The target is an ASCH domain-containing protein, and the binder is a nanobody.

Target sequence: MAILLSIKPVYVKKIFSGEKTVEFRKAKPNYPPSVIFIYEGSPTKKIVGWFTVKKIFSGTPNEIWARYGTVGGISKKMFFEYCSDSKQIFAFEIDKKSRFPNPIDPLKIDPNFSPPQNFSYRNYPLAQSGVNEQMELDHV

Starting nanobody: DVQLVESGGGLVQPGGSLRLSCAASESGFRSPLMAWYRQGPGEQRELVAVILRDGITLYADSVKGRFTISRDNAKNMVYLLMSNLRPEDTAVYYCNRDVEAPWGQGTQVTVSS

This is the structural model for those sequences.
């Protein structure tokens, strides 16, 4: 199983530099992904690489910040602004990561592609078993 | 230690087909994904195709619709079926789990009339 996450360029840079070792989200997938593909937002708008998740930890914004604030690659102010009124935040601990040598344009793969606001399920198109699992989508 | 052995390259005419093979060690094959890369003369190495252990695939724009990546988990093999080959597909082709892992020797594909 793979999912696609939309991540701003500043945070993508921090993932690959090693400064950011956790990704914060307001929701998690129904099934643990084997790989998370990184869609880098504007201006890039392309799939630039991938990471794997070691563990998903959940908690209140305060609990998550206390545990991961120094490795999230985001200021305290921006983290709590992102969390807004959410009572639960998920921290995806990054394990392995790799940048593609050339980014991949998802519009050339699927002309109907729209960047996910949180994450989207990516199916194997010709080997599909006939069951699509729709990932829960949250607005950020 | 990951050992990767690429094979199946050769000389082919434009429009032709080739099937590349990659034999990977068990530790390499336990990677969350395997990929084919290529490097043309004087060029940087580029991603061609990705395959996950569960068979999900992703293709570079330049090869979409012409190349098919597949894997046989029982044999620890990854394949690249290349169809409708063009001179610009001429390169050394490598399989690997990511760009930072040790590379194999690769296999040369030459598309020329």
């Amino acid at each position: 199983m793979a999912i696609l996450l939309s991540i701003k360029p500043v945070y993508v840079k921090k993932i690959f530099s090693g400064e950011k070792t956790v990704e914060f989200r307001k929701a998690k997938p129904n099934y643990p992904p084997s790989v998370i593909f990184i869609y880098e937002g504007s201006p890039t708008k392309k799939i630039v690489g991938w990471f794997t998740v070691k563990k998903i930890f959940s908690g209140t914004p305060n609990e998550i910040w206390a545990r991961y604030g120094t490795v999230g690659g985001i200021s305290k102010k921006m983290f709590f602004e992102y969390c807004s009124d959410s009572k639960q935040i998920f921290a995806f601990e990054i394990d392995k990561k790799s940048r593609f040598p050339n980014p991949i344009d998802p519009l050339k793969i699927d002309p109907n592609f729209s960047p996910p606001q949180n994450f989207s399920y990516r199916n194997y198109p010709l080997a599909q078993s006939g069951v699509n699992e729709q990932m829960e989508l949250d607005h950020v | 230690d990951v050992q990767l052995v690429e094979s199946g390259g050769g000389l082919v005419q434009p429009g032709g087909s080739l099937r590349l093979s990659c034999a990977a060690s068990e530790s390499g094959f336990r990677s969350p994904l395997m990929a084919w890369y290529r490097q043309g003369p004087g060029e940087q190495r580029e991603l061609v195709a990705v395959i996950l252990r569960d068979g999900i695939t992703l293709y570079a724009d330049s090869v979409k619709g012409r190349f098919t990546i597949s894997r046989d988990n029982a044999k620890n093999m990854v394949y690249l079926l290349m169809s409708n080959l063009r001179p610009e597909d001429t390169a050394v082709y490598y399989c690997n789990r990511d760009v930072e892992a040790p590379w194999g020797q690769g296999t040369q594909v030459t598309v020329s009339s």

The site centers on a hydrophobic surface formed by the target's strand residues V35, F37 and W50 and loop residues F100, P101 and I104, with lysines at its edges. The nanobody meets it with all three CDRs and part of its framework. Numbering is sequential along each chain, with no antibody scheme. All structures and changes in binding here are computed predictions, not observations. Each design makes substitutions in the template, the best nanobody so far, and is compared with it.

Following G55I, the predicted complex is far less stable. The binder's G55, in CDR2, has no lasting target contact, and the variant cannot be placed reliably. The loop may need a backbone shape that glycine allows and a branched residue resists.

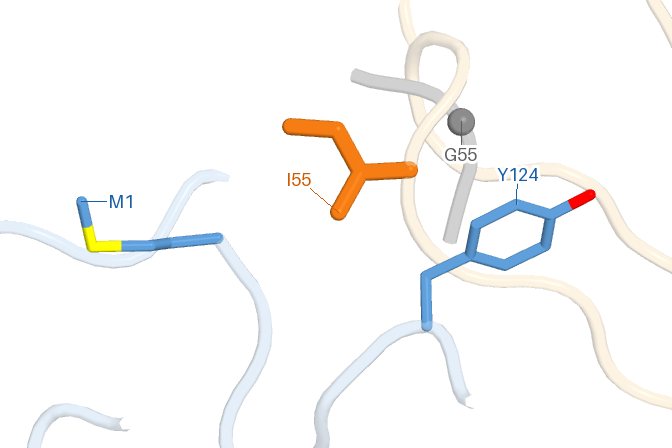
G55I is overlaid on the earlier pose near target M1 and Y124, with the old side chain gray, the new one orange and target residues blue. Only one of the repeated predictions is pictured each time, with dashes for its possible hydrogen bonds; only those that persist from model to model count as bonds in the text.

For L33V, predicted affinity is up. Both leucine and valine at this CDR1 position rest against the target's V35 and W50. Since the partners are unchanged, the shorter side chain presumably fits the same space more comfortably. This design becomes the template.

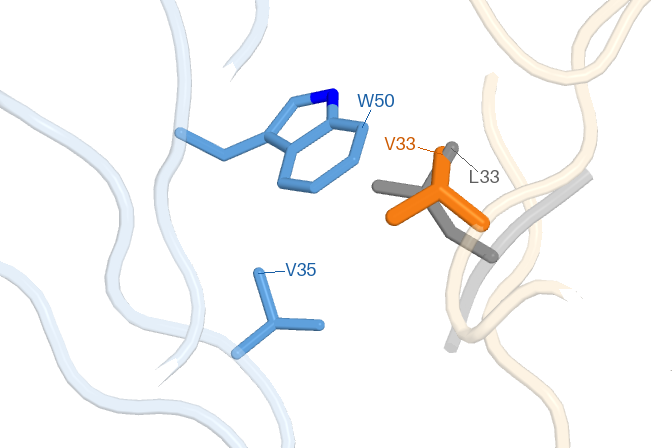
L33V is shown with target V35 and W50.

Under V50A, computed affinity goes down. The binder's V50, in CDR2, lies against the target's F100, which alanine no longer reaches. Binder L58 also loses target F37, although binder P32 picks up target K96. Trimming the valine probably loosens the hydrophobic packing, and the template keeps V50.

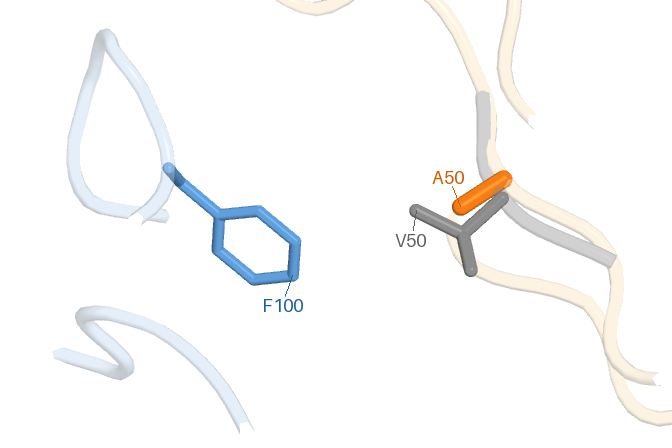
V50A is shown with target F100.

The model suggests that I56F/T57S leaves affinity higher than before. In CDR2, I56 leans on the target's M1, whereas F56 reaches its F37 and R122. Binder T57 only grazes target Y124, and serine holds no contact. The ring's new partners offer a plausible explanation, though the substitutions are not tested separately. Both join L33V in the template.

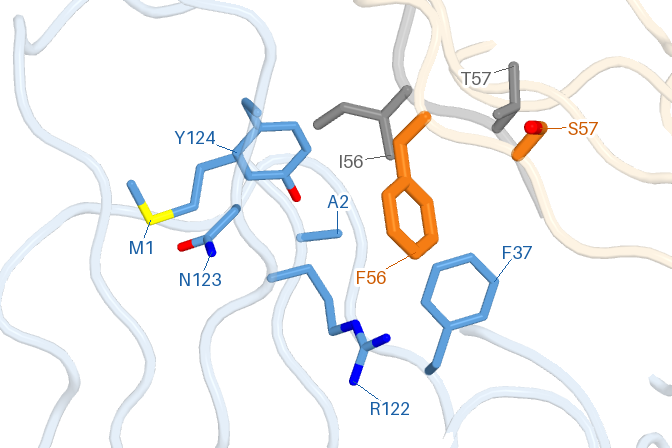
I56F/T57S is shown with target M1, F37, R122 and Y124.

The D54E/L58V variant is predicted to bind far less tightly than the template. Binder D54 just brushes target M1, while the longer glutamate hydrogen-bonds to target S34. Binder L58 spans target F37 and I104, but valine reaches only I104. The lost packing may outweigh both the new bond and a contact gained between binder F56 and target A2, though either substitution could be responsible.

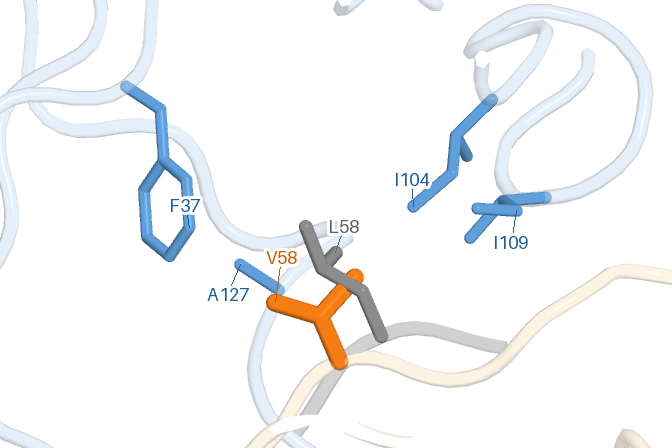
L58V is shown with target F37, I104 and I109.

Following V99E, the modelled complex is about equally stable. In CDR3, V99 sits against target P101. Glutamate instead lies along the target's K97 and S98, forming a salt bridge and a backbone-to-backbone hydrogen bond with K97. These gains may only repay the lost packing and the cost of taking a charge partly out of water. The template keeps V99.

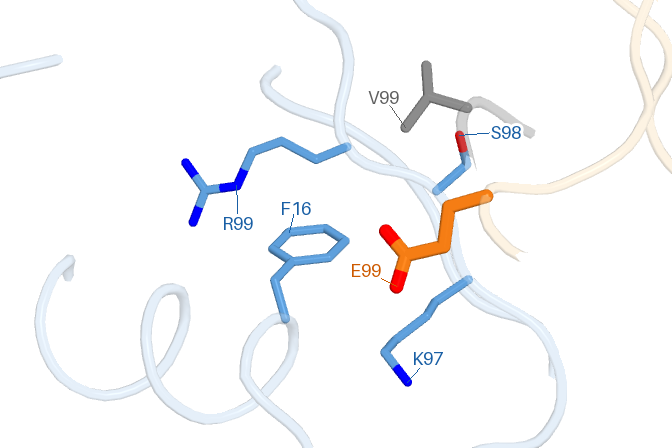
V99E is shown with target K97, S98 and R99, the old binder overlaid on the new pose.

For F56L/L58Y, predicted affinity is sharply down. In the template, F56 meets target F37 and R122, and L58 meets F37 and I104. The variant has no dependable pose, so its contacts cannot be read. Changing both residues at once may spoil the fit around target F37.

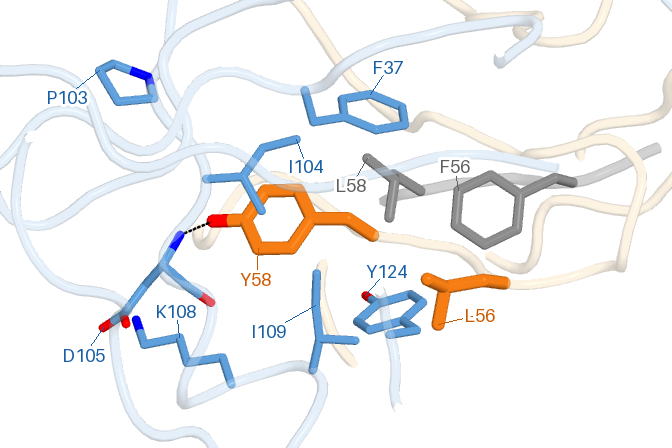
F56L/L58Y is shown with target F37, I104 and Y124.

Under V99Y, computed affinity holds roughly steady. Tyrosine rests on target P101 as valine does, and binder D98 gains a backbone hydrogen bond to target S98. Position 99 appears to have room for a ring without profiting from it, and the template is unchanged.

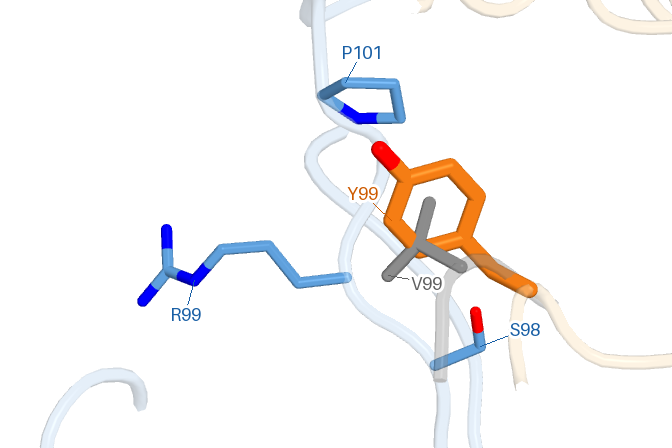
V99Y is shown with target S98, R99 and P101.

The model suggests that V33Y leaves affinity far lower than before. Valine fits against target V35 and W50, but with tyrosine no convincing complex emerges. Together with the preference for valine over leucine, this implies limited room at binder position 33.

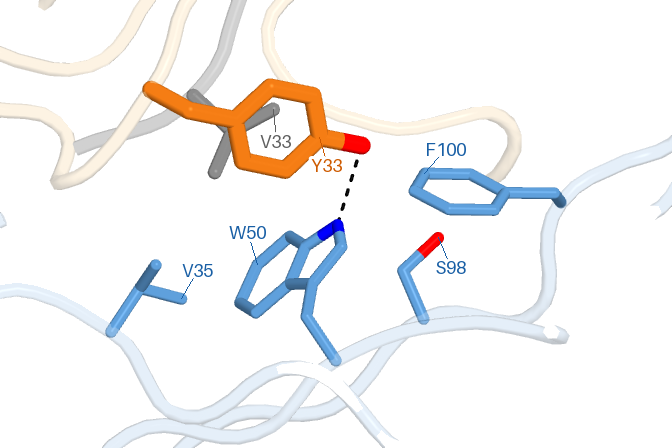
V33Y is shown with target V35, W50 and F100.

The G55A/F56V variant is expected to bind less tightly than the template. Neither glycine nor alanine at binder position 55 keeps a target contact. At position 56, valine gives up the target's F37 and R122 and touches its N123 instead. The cost could come from lost packing, a strained loop, or both.

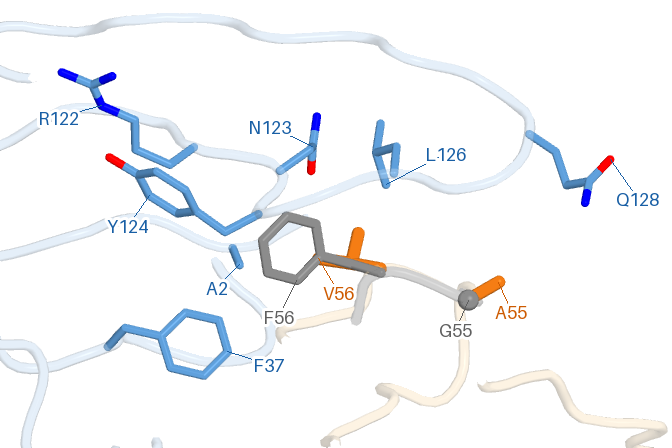
G55A/F56V is shown with target F37, R122 and N123.

Following P32E/V99E, the predicted complex is more stable. In CDR1, P32 rests on target T52, whereas glutamate hydrogen-bonds to target S34 and lies against S34 and V35. Binder E99 again trades target P101 for K97 and S98, with the same salt bridge and backbone bond to K97. The pose shifts: binder Y37 now hydrogen-bonds to target S98, binder D98 meets target K96, and binder V50 leaves target F100. Because V99E alone makes little difference to this template, the gain seems to need P32E, by itself or in cooperation with E99. Both enter the template.

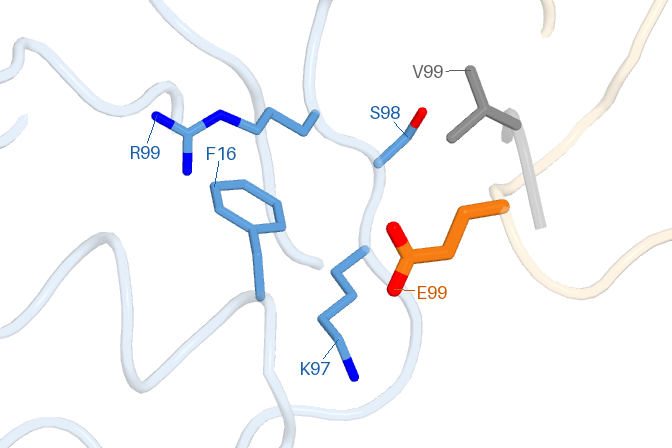
V99E is shown with target F16, K97 and S98, the old binder overlaid on the new pose.

For D54I/E99Y, predicted affinity is steeply down. Binder D54 only skims target M1 and R122, while isoleucine settles against M1. Tyrosine returns to target P101, giving up the glutamate's bonds to K97. The pose moves, and despite some new packing elsewhere, binder Y37 loses target S98 and binder D98 loses target K96. The earlier template tolerates Y99, so either this one depends more on its polar contacts or D54I is costly.

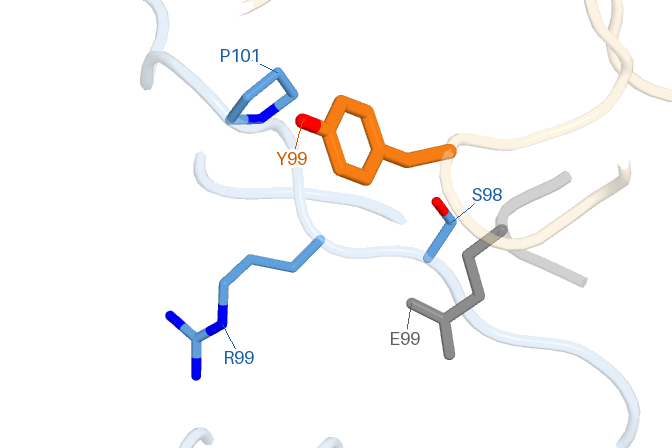
E99Y is shown with target S98, R99 and P101, the old binder overlaid on the new pose.

Under F56L, computed affinity stays about the same. In the current pose, F56 lies against target F37, Y124 and P125, while leucine makes only glancing contact with F37 and R122. The contacts do not explain why this costs so little. The result casts suspicion on L58Y in the earlier F56L/L58Y pair, although the templates differ. F56 is retained.

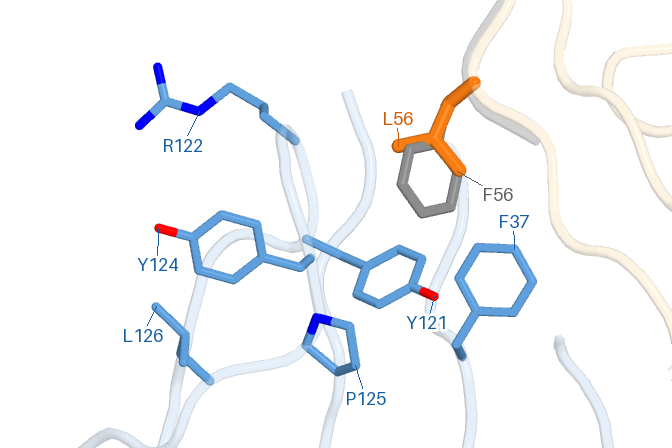
F56L is shown with target F37, R122, Y124 and P125.

The model suggests that L58W/E99R leaves affinity much lower than before. The template's L58 nestles among target F37, I104 and L126, and its E99 pairs with target K97. The variant finds no reliable placement. Tryptophan may be too bulky for the leucine's space, and arginine would bring a positive charge toward a lysine, but the effects cannot be separated.

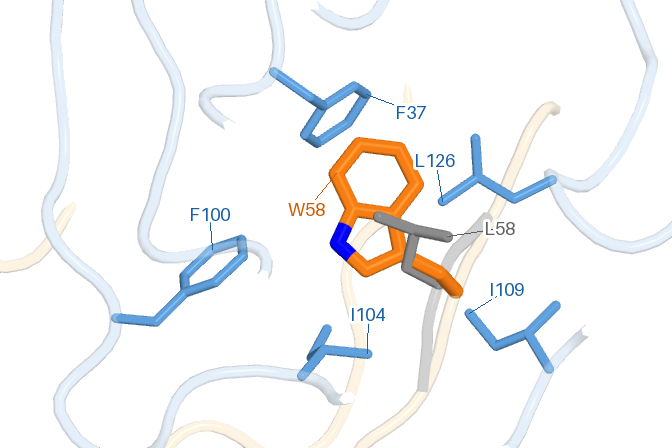
L58W is overlaid on the earlier pose with target F37, I104 and L126.

The D98Y variant is predicted to bind far less tightly than the template. Both aspartate and tyrosine at this CDR3 position touch target W50 and K96. However, the pose shifts, breaking the hydrogen bond from binder Y37 to target S98 and the backbone bond from binder E99 to target K97. The ring probably pushes CDR3 out of position, and it also removes a negative charge beside a lysine.

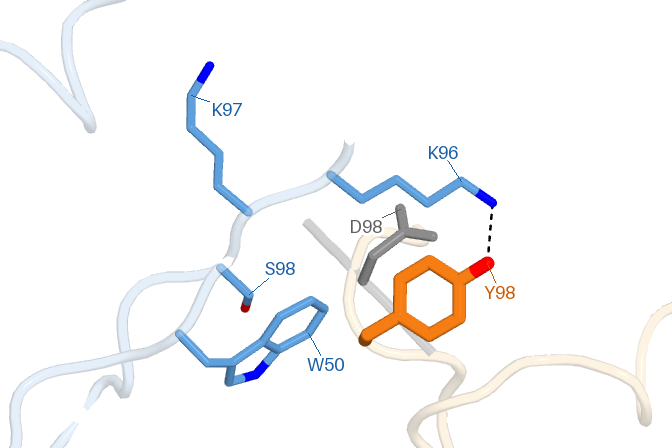
D98Y is shown with target W50, K96, K97 and S98.

Following F56W/L58V, the modelled complex is far less stable. Tryptophan keeps target F37 but loses Y124 and P125, and valine keeps target I104 but loses F37 and L126. Binder V50 regains target F100, while binder L52 leaves target V35 and binder Y37 loses its bond to target S98. Both designs containing L58V fare poorly, which suggests that leucine's reach matters, though neither isolates it.

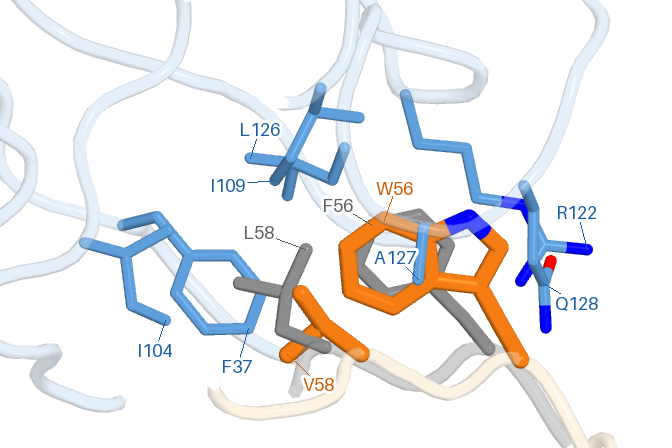
F56W/L58V is shown with target F37, I104 and L126.

The best design overall carries P32E/L33V/I56F/T57S/V99E. It is predicted to bind far better than the starting nanobody, with moderate confidence in the modelled interface.

Final sequence: DVQLVESGGGLVQPGGSLRLSCAASESGFRSEVMAWYRQGPGEQRELVAVILRDGFSLYADSVKGRFTISRDNAKNMVYLLMSNLRPEDTAVYYCNRDEEAPWGQGTQVTVSS

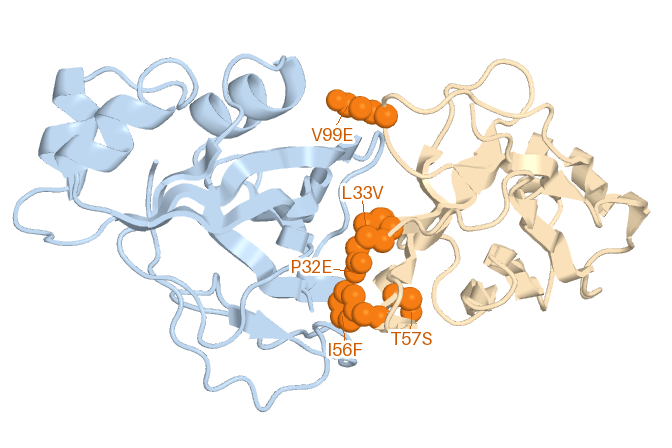
The final complex is shown with the target pale blue, the binder pale orange and the side chains that differ from the start as orange spheres.

For this target, the predictions favor a closely fitted hydrophobic center. Binder position 33 suits a small branched side chain against target V35 and W50. Position 58 appears to suit leucine, spanning target F37, I104 and L126, and position 56 accepts phenylalanine or leucine near F37. Binder L52 and the framework's L47 complete the packing, while framework D61 forms a salt bridge with target K108, though these three are never varied.

Around that center, the predictions favor acidic side chains: binder E32 at target S34 together with E99 at target K97, and D98 beside target K96. This arrangement also lets binder Y37 hydrogen-bond to target S98. They argue against tyrosine at binder position 33 or 98, isoleucine in place of G55, and alanine in place of V50. Replacing D54 or L58 also looks risky, although that evidence comes only from paired substitutions.